Biochemist: The target is a Streptomyces acyl carrier protein, and we start from a 93-residue minibinder.

Target sequence: MSQDTTVRAAGTGDDASSGAIVTDVMVTITGLPPEVCARPTAALANDLGVDSLQLLEIVETLQGRLGIVVADEVTARVRSVADLQDAVARLMAPAS

Starting binder: DDDDDDDEDDEEFRKYLKKLKKPDREKAEEFVRNLKRLRRRKKRSKGGSALIRRLAPRLANRMIRFFAELLPGVPEEELKRVLRKRVRIAFRN

Computed backbone of the complex, before any changes:
Amino acid sequence: MSQDTTVRAAGTGDDASSGAIVTDVMVTITGLPPEVCARPTAALANDLGVDSLQLLEIVETLQGRLGIVVADEVTARVRSVADLQDAVARLMAPAS
Amino acid sequence: DDDDDDDEDDEEFRKYLKKLKKPDREKAEEFVRNLKRLRRRKKRSKGGSALIRRLAPRLANRMIRFFAELLPGVPEEELKRVLRKRVRIAFRN
Repeated sequence: MSQDTTVRAAGTGDDASSGAIVTDVMVTITGLPPEVCARPTAALANDLGVDSLQLLEIVETLQGRLGIVVADEVTARVRSVADLQDAVARLMAPAS
Repeated sequence: DDDDDDDEDDEEFRKYLKKLKKPDREKAEEFVRNLKRLRRRKKRSKGGSALIRRLAPRLANRMIRFFAELLPGVPEEELKRVLRKRVRIAFRN
């Protein structure tokens, strides 16, 4: 493709790619509104009530939809919505 | 209901569970309850078992890391052994 893929701002999930998919999967698994699931500073457990099973359902669903592998050590570090979004964005990068 | 007192059959798990502070113990118990919920989903959703088969070991691994962060003096291999045993107990039919 062109070298101007601009994966910084436009390509990191603002164009209905990984970020939008993360929000959609969270809405599907948790039943919470999209604006809540998209708040970067929200704590998954404390603010959104995402429990240990829901987190893994979200992760497993994202793996299937995005073709990524989210290792257990990565999942263990995910605390907030931003953490999840960042982890997915990093895993979507070609250099894995 | 099959998820009543599985914890009392597993002395090693109970030993480590008792070392946790109350909020952390609640989270540990949540892991166990979620394993039991996943077993119930497995019984109901035979067509969806591929996701469930992937979820069970991932939930166990997350539980192991949770305990390892809170009990750094216990070798991770010891926690893995104990918690994987707890997982097998939770998935017993």

Where is the site?

Structural biologist: It is a largely helical, acidic surface running from target Asp51 to Ala76, with Leu53 and Leu56 exposed. The binder's third and fourth helices lie across it. All structures here are computed, so every binding effect is a prediction, not a measurement.

Biochemist: Would one anticipate the F31L/L55A mutant binding less well than the starting design?

Structural biologist: Yes, much weaker binding is anticipated, with no reliable placement on the target. Binder Phe31 rests against target Ser52, and binder Leu55 against target Leu56, Glu57 and Glu60. Both substitutions remove hydrophobic bulk, and either could be responsible.

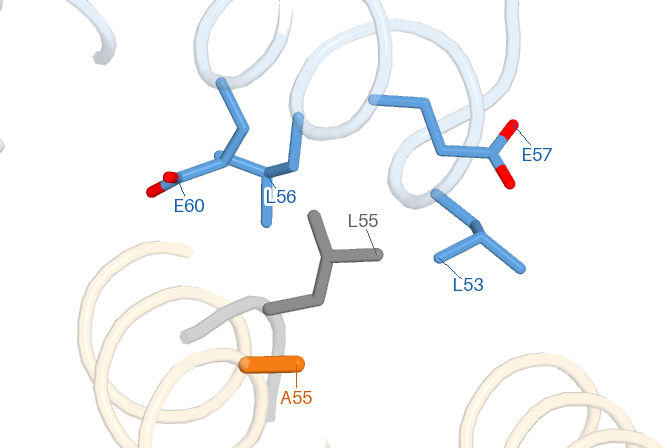
L55A, laid onto the earlier pose beside target Leu53, Leu56, Glu57 and Glu60, with the old side chain gray, the new one orange and the target blue. These views use one predicted model apiece and draw its polar contacts as dashes; the discussion ignores those that don't recur across predictions.

Biochemist: Hypothetically, would R41M/L51Y make the binder worse or better?

Structural biologist: Far better, by prediction, so it becomes the running best. Binder Arg41 gives up a salt bridge with target Glu57, and methionine only grazes Leu53 and Glu57. Binder Leu51 touches target Glu60, whereas tyrosine covers Glu57 too. Its broad, polar-tipped ring may suit that acidic edge, though neither substitution appears alone.

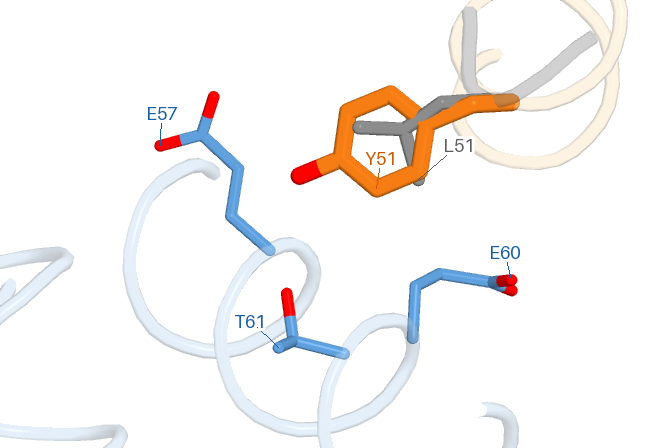
L51Y beside target Glu57, Glu60 and Thr61.

Biochemist: Would swapping the running best for I52L improve our hit?

Structural biologist: No, a large setback is predicted, with no dependable binding mode. Binder Ile52 has no lasting target contact, so the interface doesn't explain this. Its shape might help position the fourth helix.

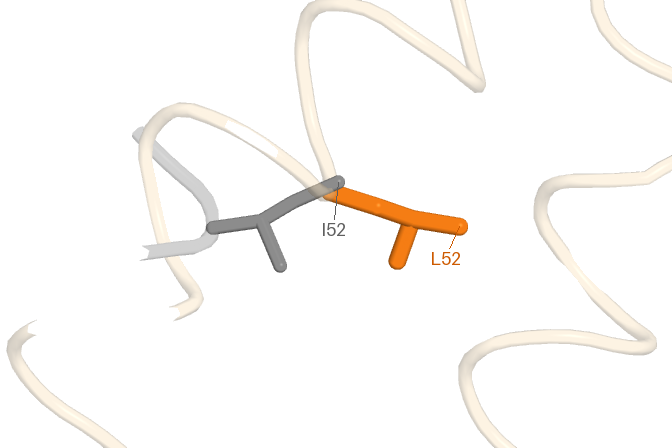
I52L, with no target residue close enough to draw.

Biochemist: Does E30Y bind more tightly or more loosely?

Structural biologist: Far more loosely in the model, and its placement becomes uncertain. Binder Glu30 lies against target Asp51 and hydrogen-bonds to the Ser52 backbone. Tyrosine probably cannot reproduce that geometry.

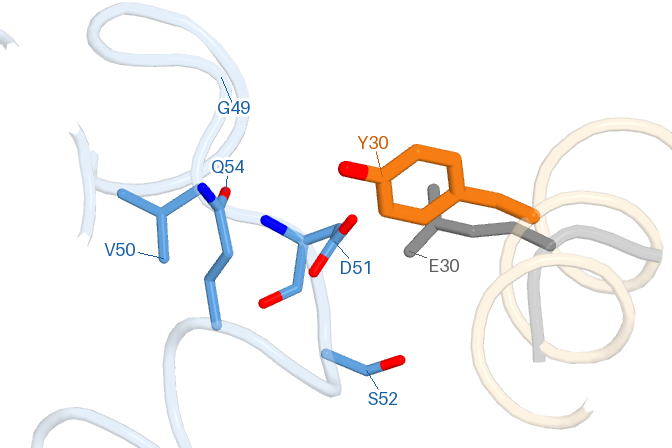
E30Y, laid onto the earlier pose near target Asp51, Ser52 and Gln54.

Biochemist: Would M41G/L59I bind weaker than the running best, or stronger?

Structural biologist: Much weaker, the prediction says. Glycine loses binder Met41's faint contacts, and binder residue 59 moves from target Ser52 and Leu56 to Leu53. Other packing appears around target Leu53 and Glu57, but binder Arg37 loses its salt bridge to Asp51, and binder Arg58 leaves Leu56. Both new residues are poorer helix formers, which may contribute.

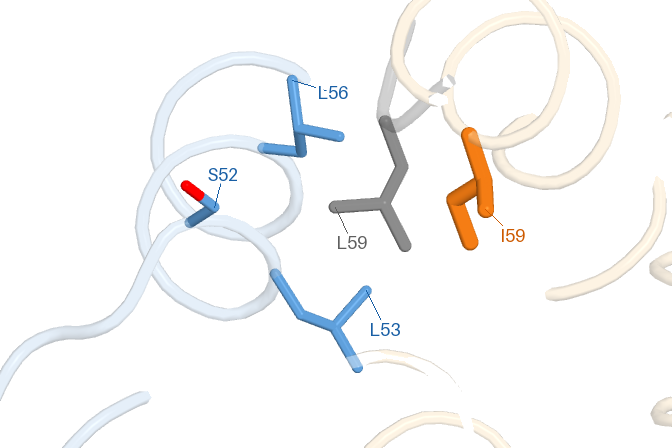
L59I among target Ser52, Leu53 and Leu56.

Biochemist: Is R62V going to bind worse?

Structural biologist: No, about equally in the model, and the running best stays. Binder Arg62 touches target Leu56 and hydrogen-bonds to the Thr75 backbone; valine instead nestles against Asp72, Thr75 and Ala76. Binder Asn61, Arg65 and Glu69 gain packing while Tyr51 and Leu55 lose some, so the changes may cancel.

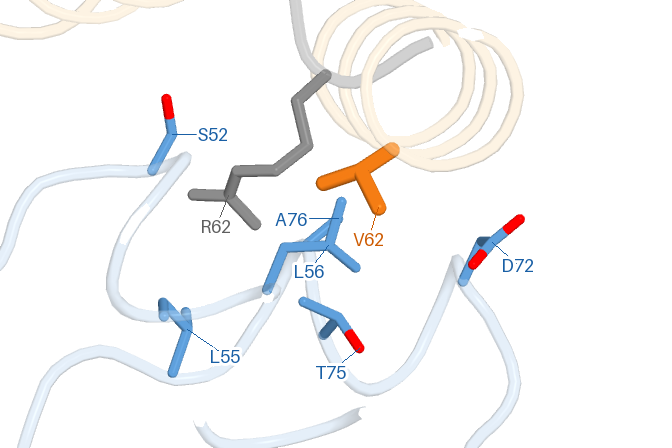
R62V near target Leu56, Asp72, Thr75 and Ala76.

Biochemist: Would one anticipate Y51K/L59F binding less well?

Structural biologist: Yes, far weaker binding is expected. Despite its complementary charge, binder Lys51 makes no lasting contact where tyrosine covers target Glu57 and Glu60. Binder Phe59 adds target Leu53 to Ser52 and Leu56, while binder Arg58 loses a hydrogen bond to Thr75. Lost tyrosine packing or phenylalanine crowding could each explain it.

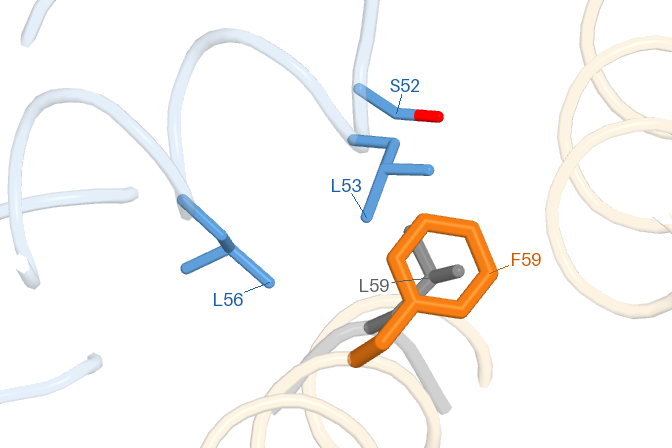
L59F among target Ser52, Leu53 and Leu56.

Biochemist: Hypothetically, would R58Y/R62M make it worse or better?

Structural biologist: Much worse, as modelled, with no trustworthy complex. Binder Arg58 forms salt bridges with target Glu60 and Asp72 and hydrogen bonds to Gln63, Thr75 and the Val70 backbone. A neutral ring is unlikely to replace that network. Since position 62 tolerates valine, I suspect R58Y, without proof.

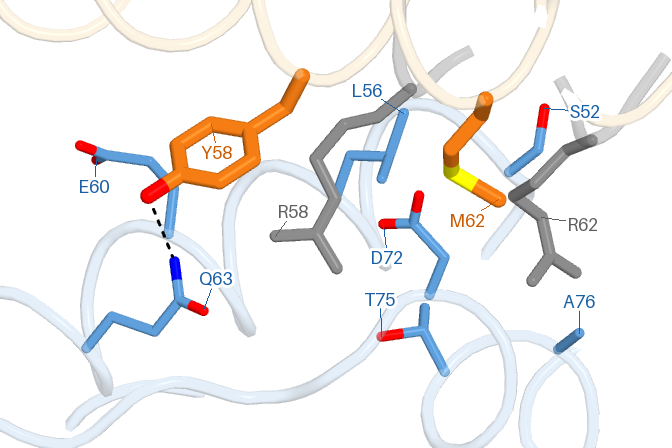
R58Y/R62M near target Leu56, Glu60, Gln63, Asp72 and Thr75.

Biochemist: Would switching to R37F improve our hit?

Structural biologist: No, the prediction is a large setback, without a convincing docked position. Binder Arg37 pairs with target Asp51 and leans on Leu53. A rigid, nonpolar ring may fit poorly beside that aspartate.

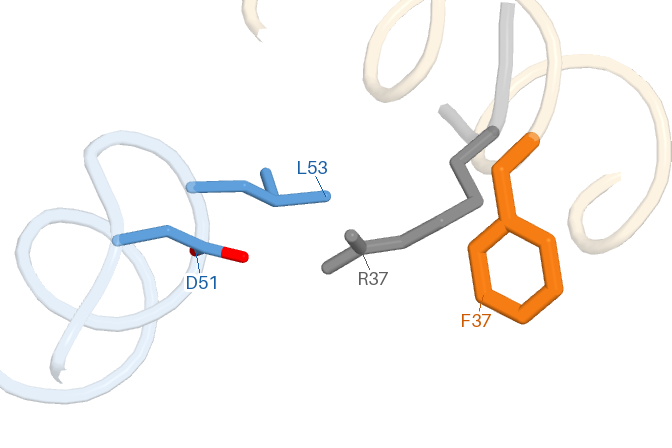
R37F, laid onto the earlier pose beside target Asp51 and Leu53.

Biochemist: Does D4E/A90V bind more tightly or more loosely?

Structural biologist: More loosely, by prediction. Binder position 4 sits in a loop and 90 in the fifth helix. Neither engages the target before or after, so contacts offer no explanation.

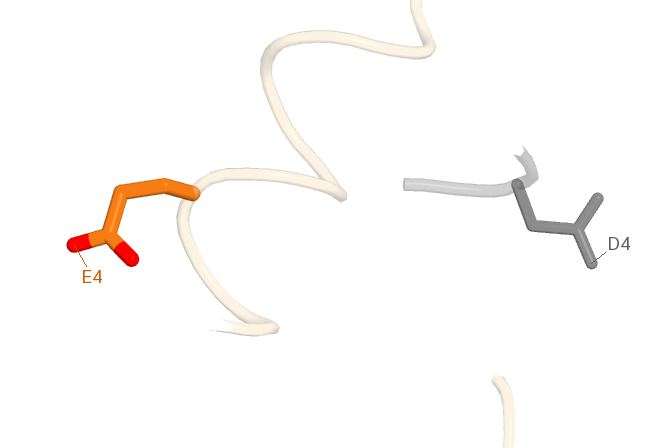
D4E, with the old binder laid onto the new pose and no target residue close enough to draw.

Biochemist: Would K27Y/R37N bind weaker or stronger?

Structural biologist: Much weaker is the expectation, and the binder finds no reliable position. Binder Lys27 only brushes target Ser52. Asparagine may be too short to span target Asp51 and Leu53 as binder Arg37 does, though the new tyrosine could also interfere.

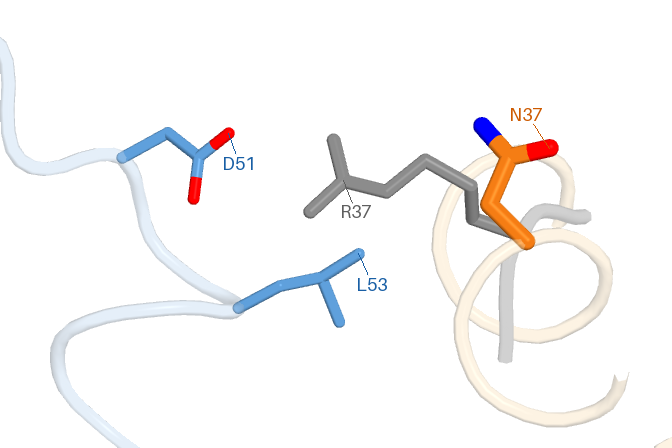
R37N beside target Asp51 and Leu53.

Biochemist: Is R62L/R65I going to bind worse?

Structural biologist: No, better binding is predicted, making this the running best. Binder Leu62 gives up arginine's hydrogen bond but keeps target Leu56 and lies against Asp72, Thr75 and Ala76. Binder Ile65 extends from target Ala76 to Asp72 and Glu73. Binder Asn61 also packs closer to Asp72, while Leu55 loses target Glu57 and Arg58 loses Thr75. Together, the aliphatic side chains seem to fit this helix better than arginines, despite its acidity.

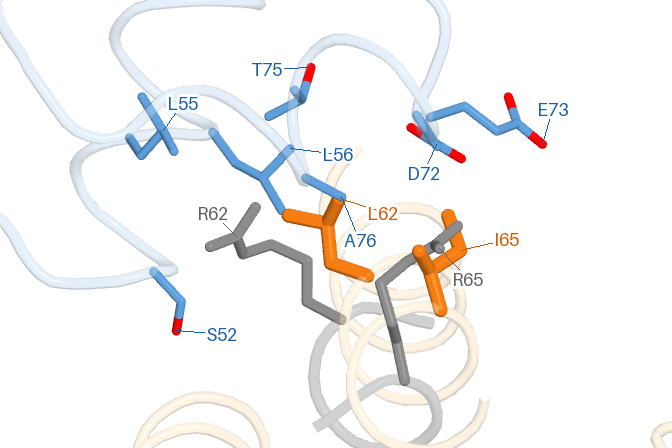
R62L/R65I near target Leu56, Asp72, Glu73, Thr75 and Ala76.

Biochemist: Would one anticipate E30H/R58F binding less well?

Structural biologist: Yes, a large loss is anticipated, with no credible binding mode. The mutant replaces both binder Glu30, which hydrogen-bonds to target Ser52, and binder Arg58, which bridges target Glu60 and Asp72. Either loss might suffice.

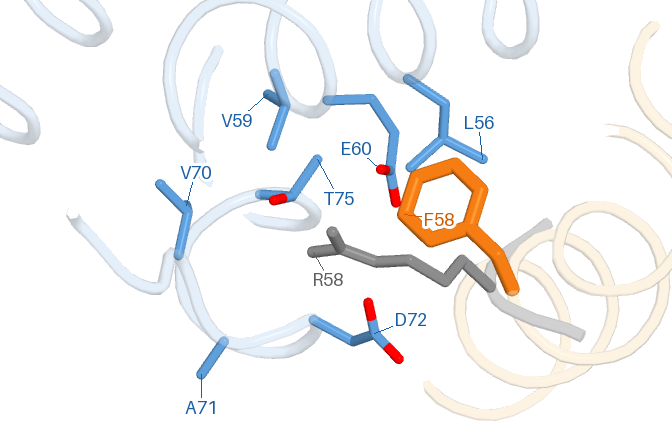
R58F, laid onto the earlier pose near target Leu56, Glu60, Val70 and Asp72.

Biochemist: Hypothetically, would E12R/I65R make it worse or better?

Structural biologist: Worse, in the model. Binder position 12, in the second helix, stays clear of the target. Restoring binder Arg65 keeps target Glu73 and Ala76 but loses Asp72. That suggests isoleucine fits better, although E12R could act indirectly.

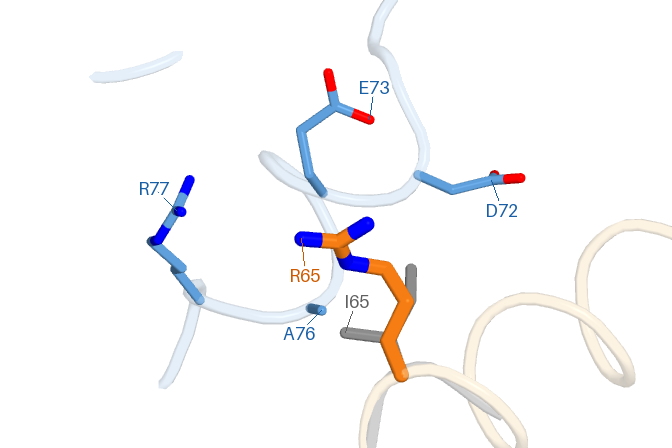
I65R near target Asp72, Glu73, Ala76 and Arg77.

Biochemist: Would swapping in E30S improve our hit?

Structural biologist: No, a setback is predicted. Serine removes a negative charge near target Asp51, but loses binder Glu30's packing there and its hydrogen bonds to Ser52. Those contacts apparently outweigh the repulsion.

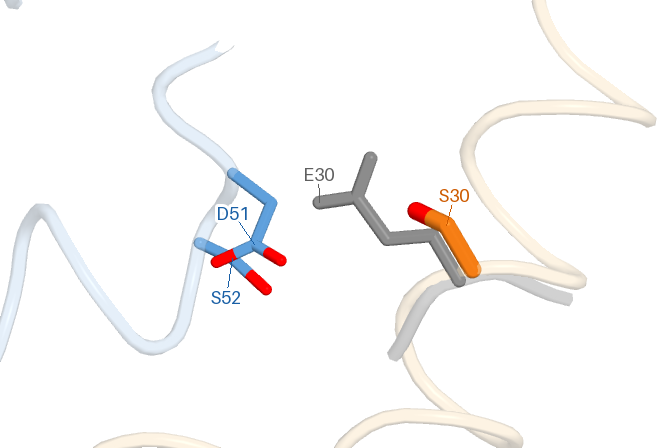
E30S beside target Asp51 and Ser52.

Biochemist: Does V87A bind more tightly or more loosely?

Structural biologist: More tightly, as computed, so it becomes the running best. Binder position 87, in the fifth helix, has no persistent target contact with either residue. Alanine's helix preference might help, but the interface gives no reason.

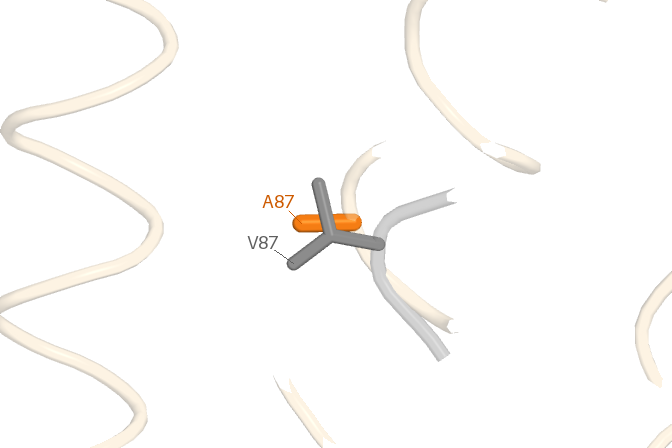
V87A, with no target residue close enough to draw.

Biochemist: Would R37Q bind weaker or stronger?

Structural biologist: Probably neither; predicted binding is roughly equal, and Arg37 stays. Binder Gln37 loses the salt bridge to target Asp51 but still touches Leu53. Length and flexibility may matter more here than charge, which would also fit the phenylalanine and asparagine mutants.

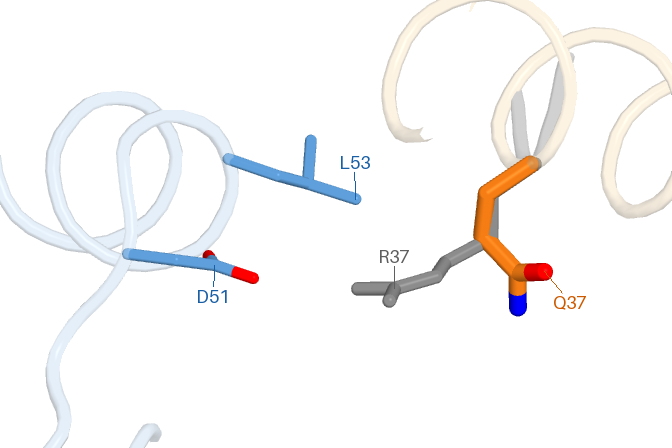
R37Q beside target Asp51 and Leu53.

Biochemist: Which design comes out best overall?

Structural biologist: The one carrying R41M/L51Y/R62L/R65I/V87A. It is predicted to bind far better than the start, with a confidently modelled interface.

Final binder: DDDDDDDEDDEEFRKYLKKLKKPDREKAEEFVRNLKRLRRMKKRSKGGSAYIRRLAPRLANLMIIFFAELLPGVPEEELKRVLRKRARIAFRN

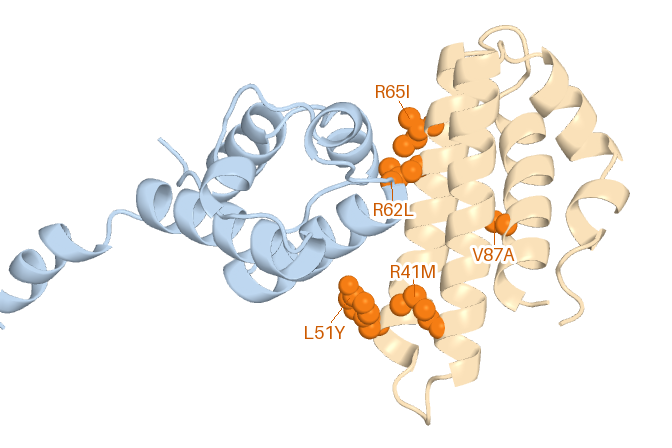
The final complex, with the target pale blue, the binder pale orange and side chains that differ from the start as orange spheres.

Biochemist: What does this target want from a binder?

Structural biologist: The predictions favor polar anchors around a hydrophobic center. Binder Glu30 and Asn34 hydrogen-bond to target Ser52, and position 37 suits a long, flexible arginine or glutamine. Binder Arg58 bridges target Glu60 and Asp72, with Arg54 also pairing with Glu60. Binder Phe31, Leu38, Leu55 and Leu59 cover target Ser52, Leu53 and Leu56. Tyrosine at binder position 51, leucine at 62 and isoleucine at 65 extend the packing, though each arrives with another substitution.

The predictions discourage rings at binder positions 30, 37 and 58, shortening Glu30, and assuming that every acidic patch needs a positive partner. Away from the interface, they favor keeping binder Ile52 and placing alanine at 87.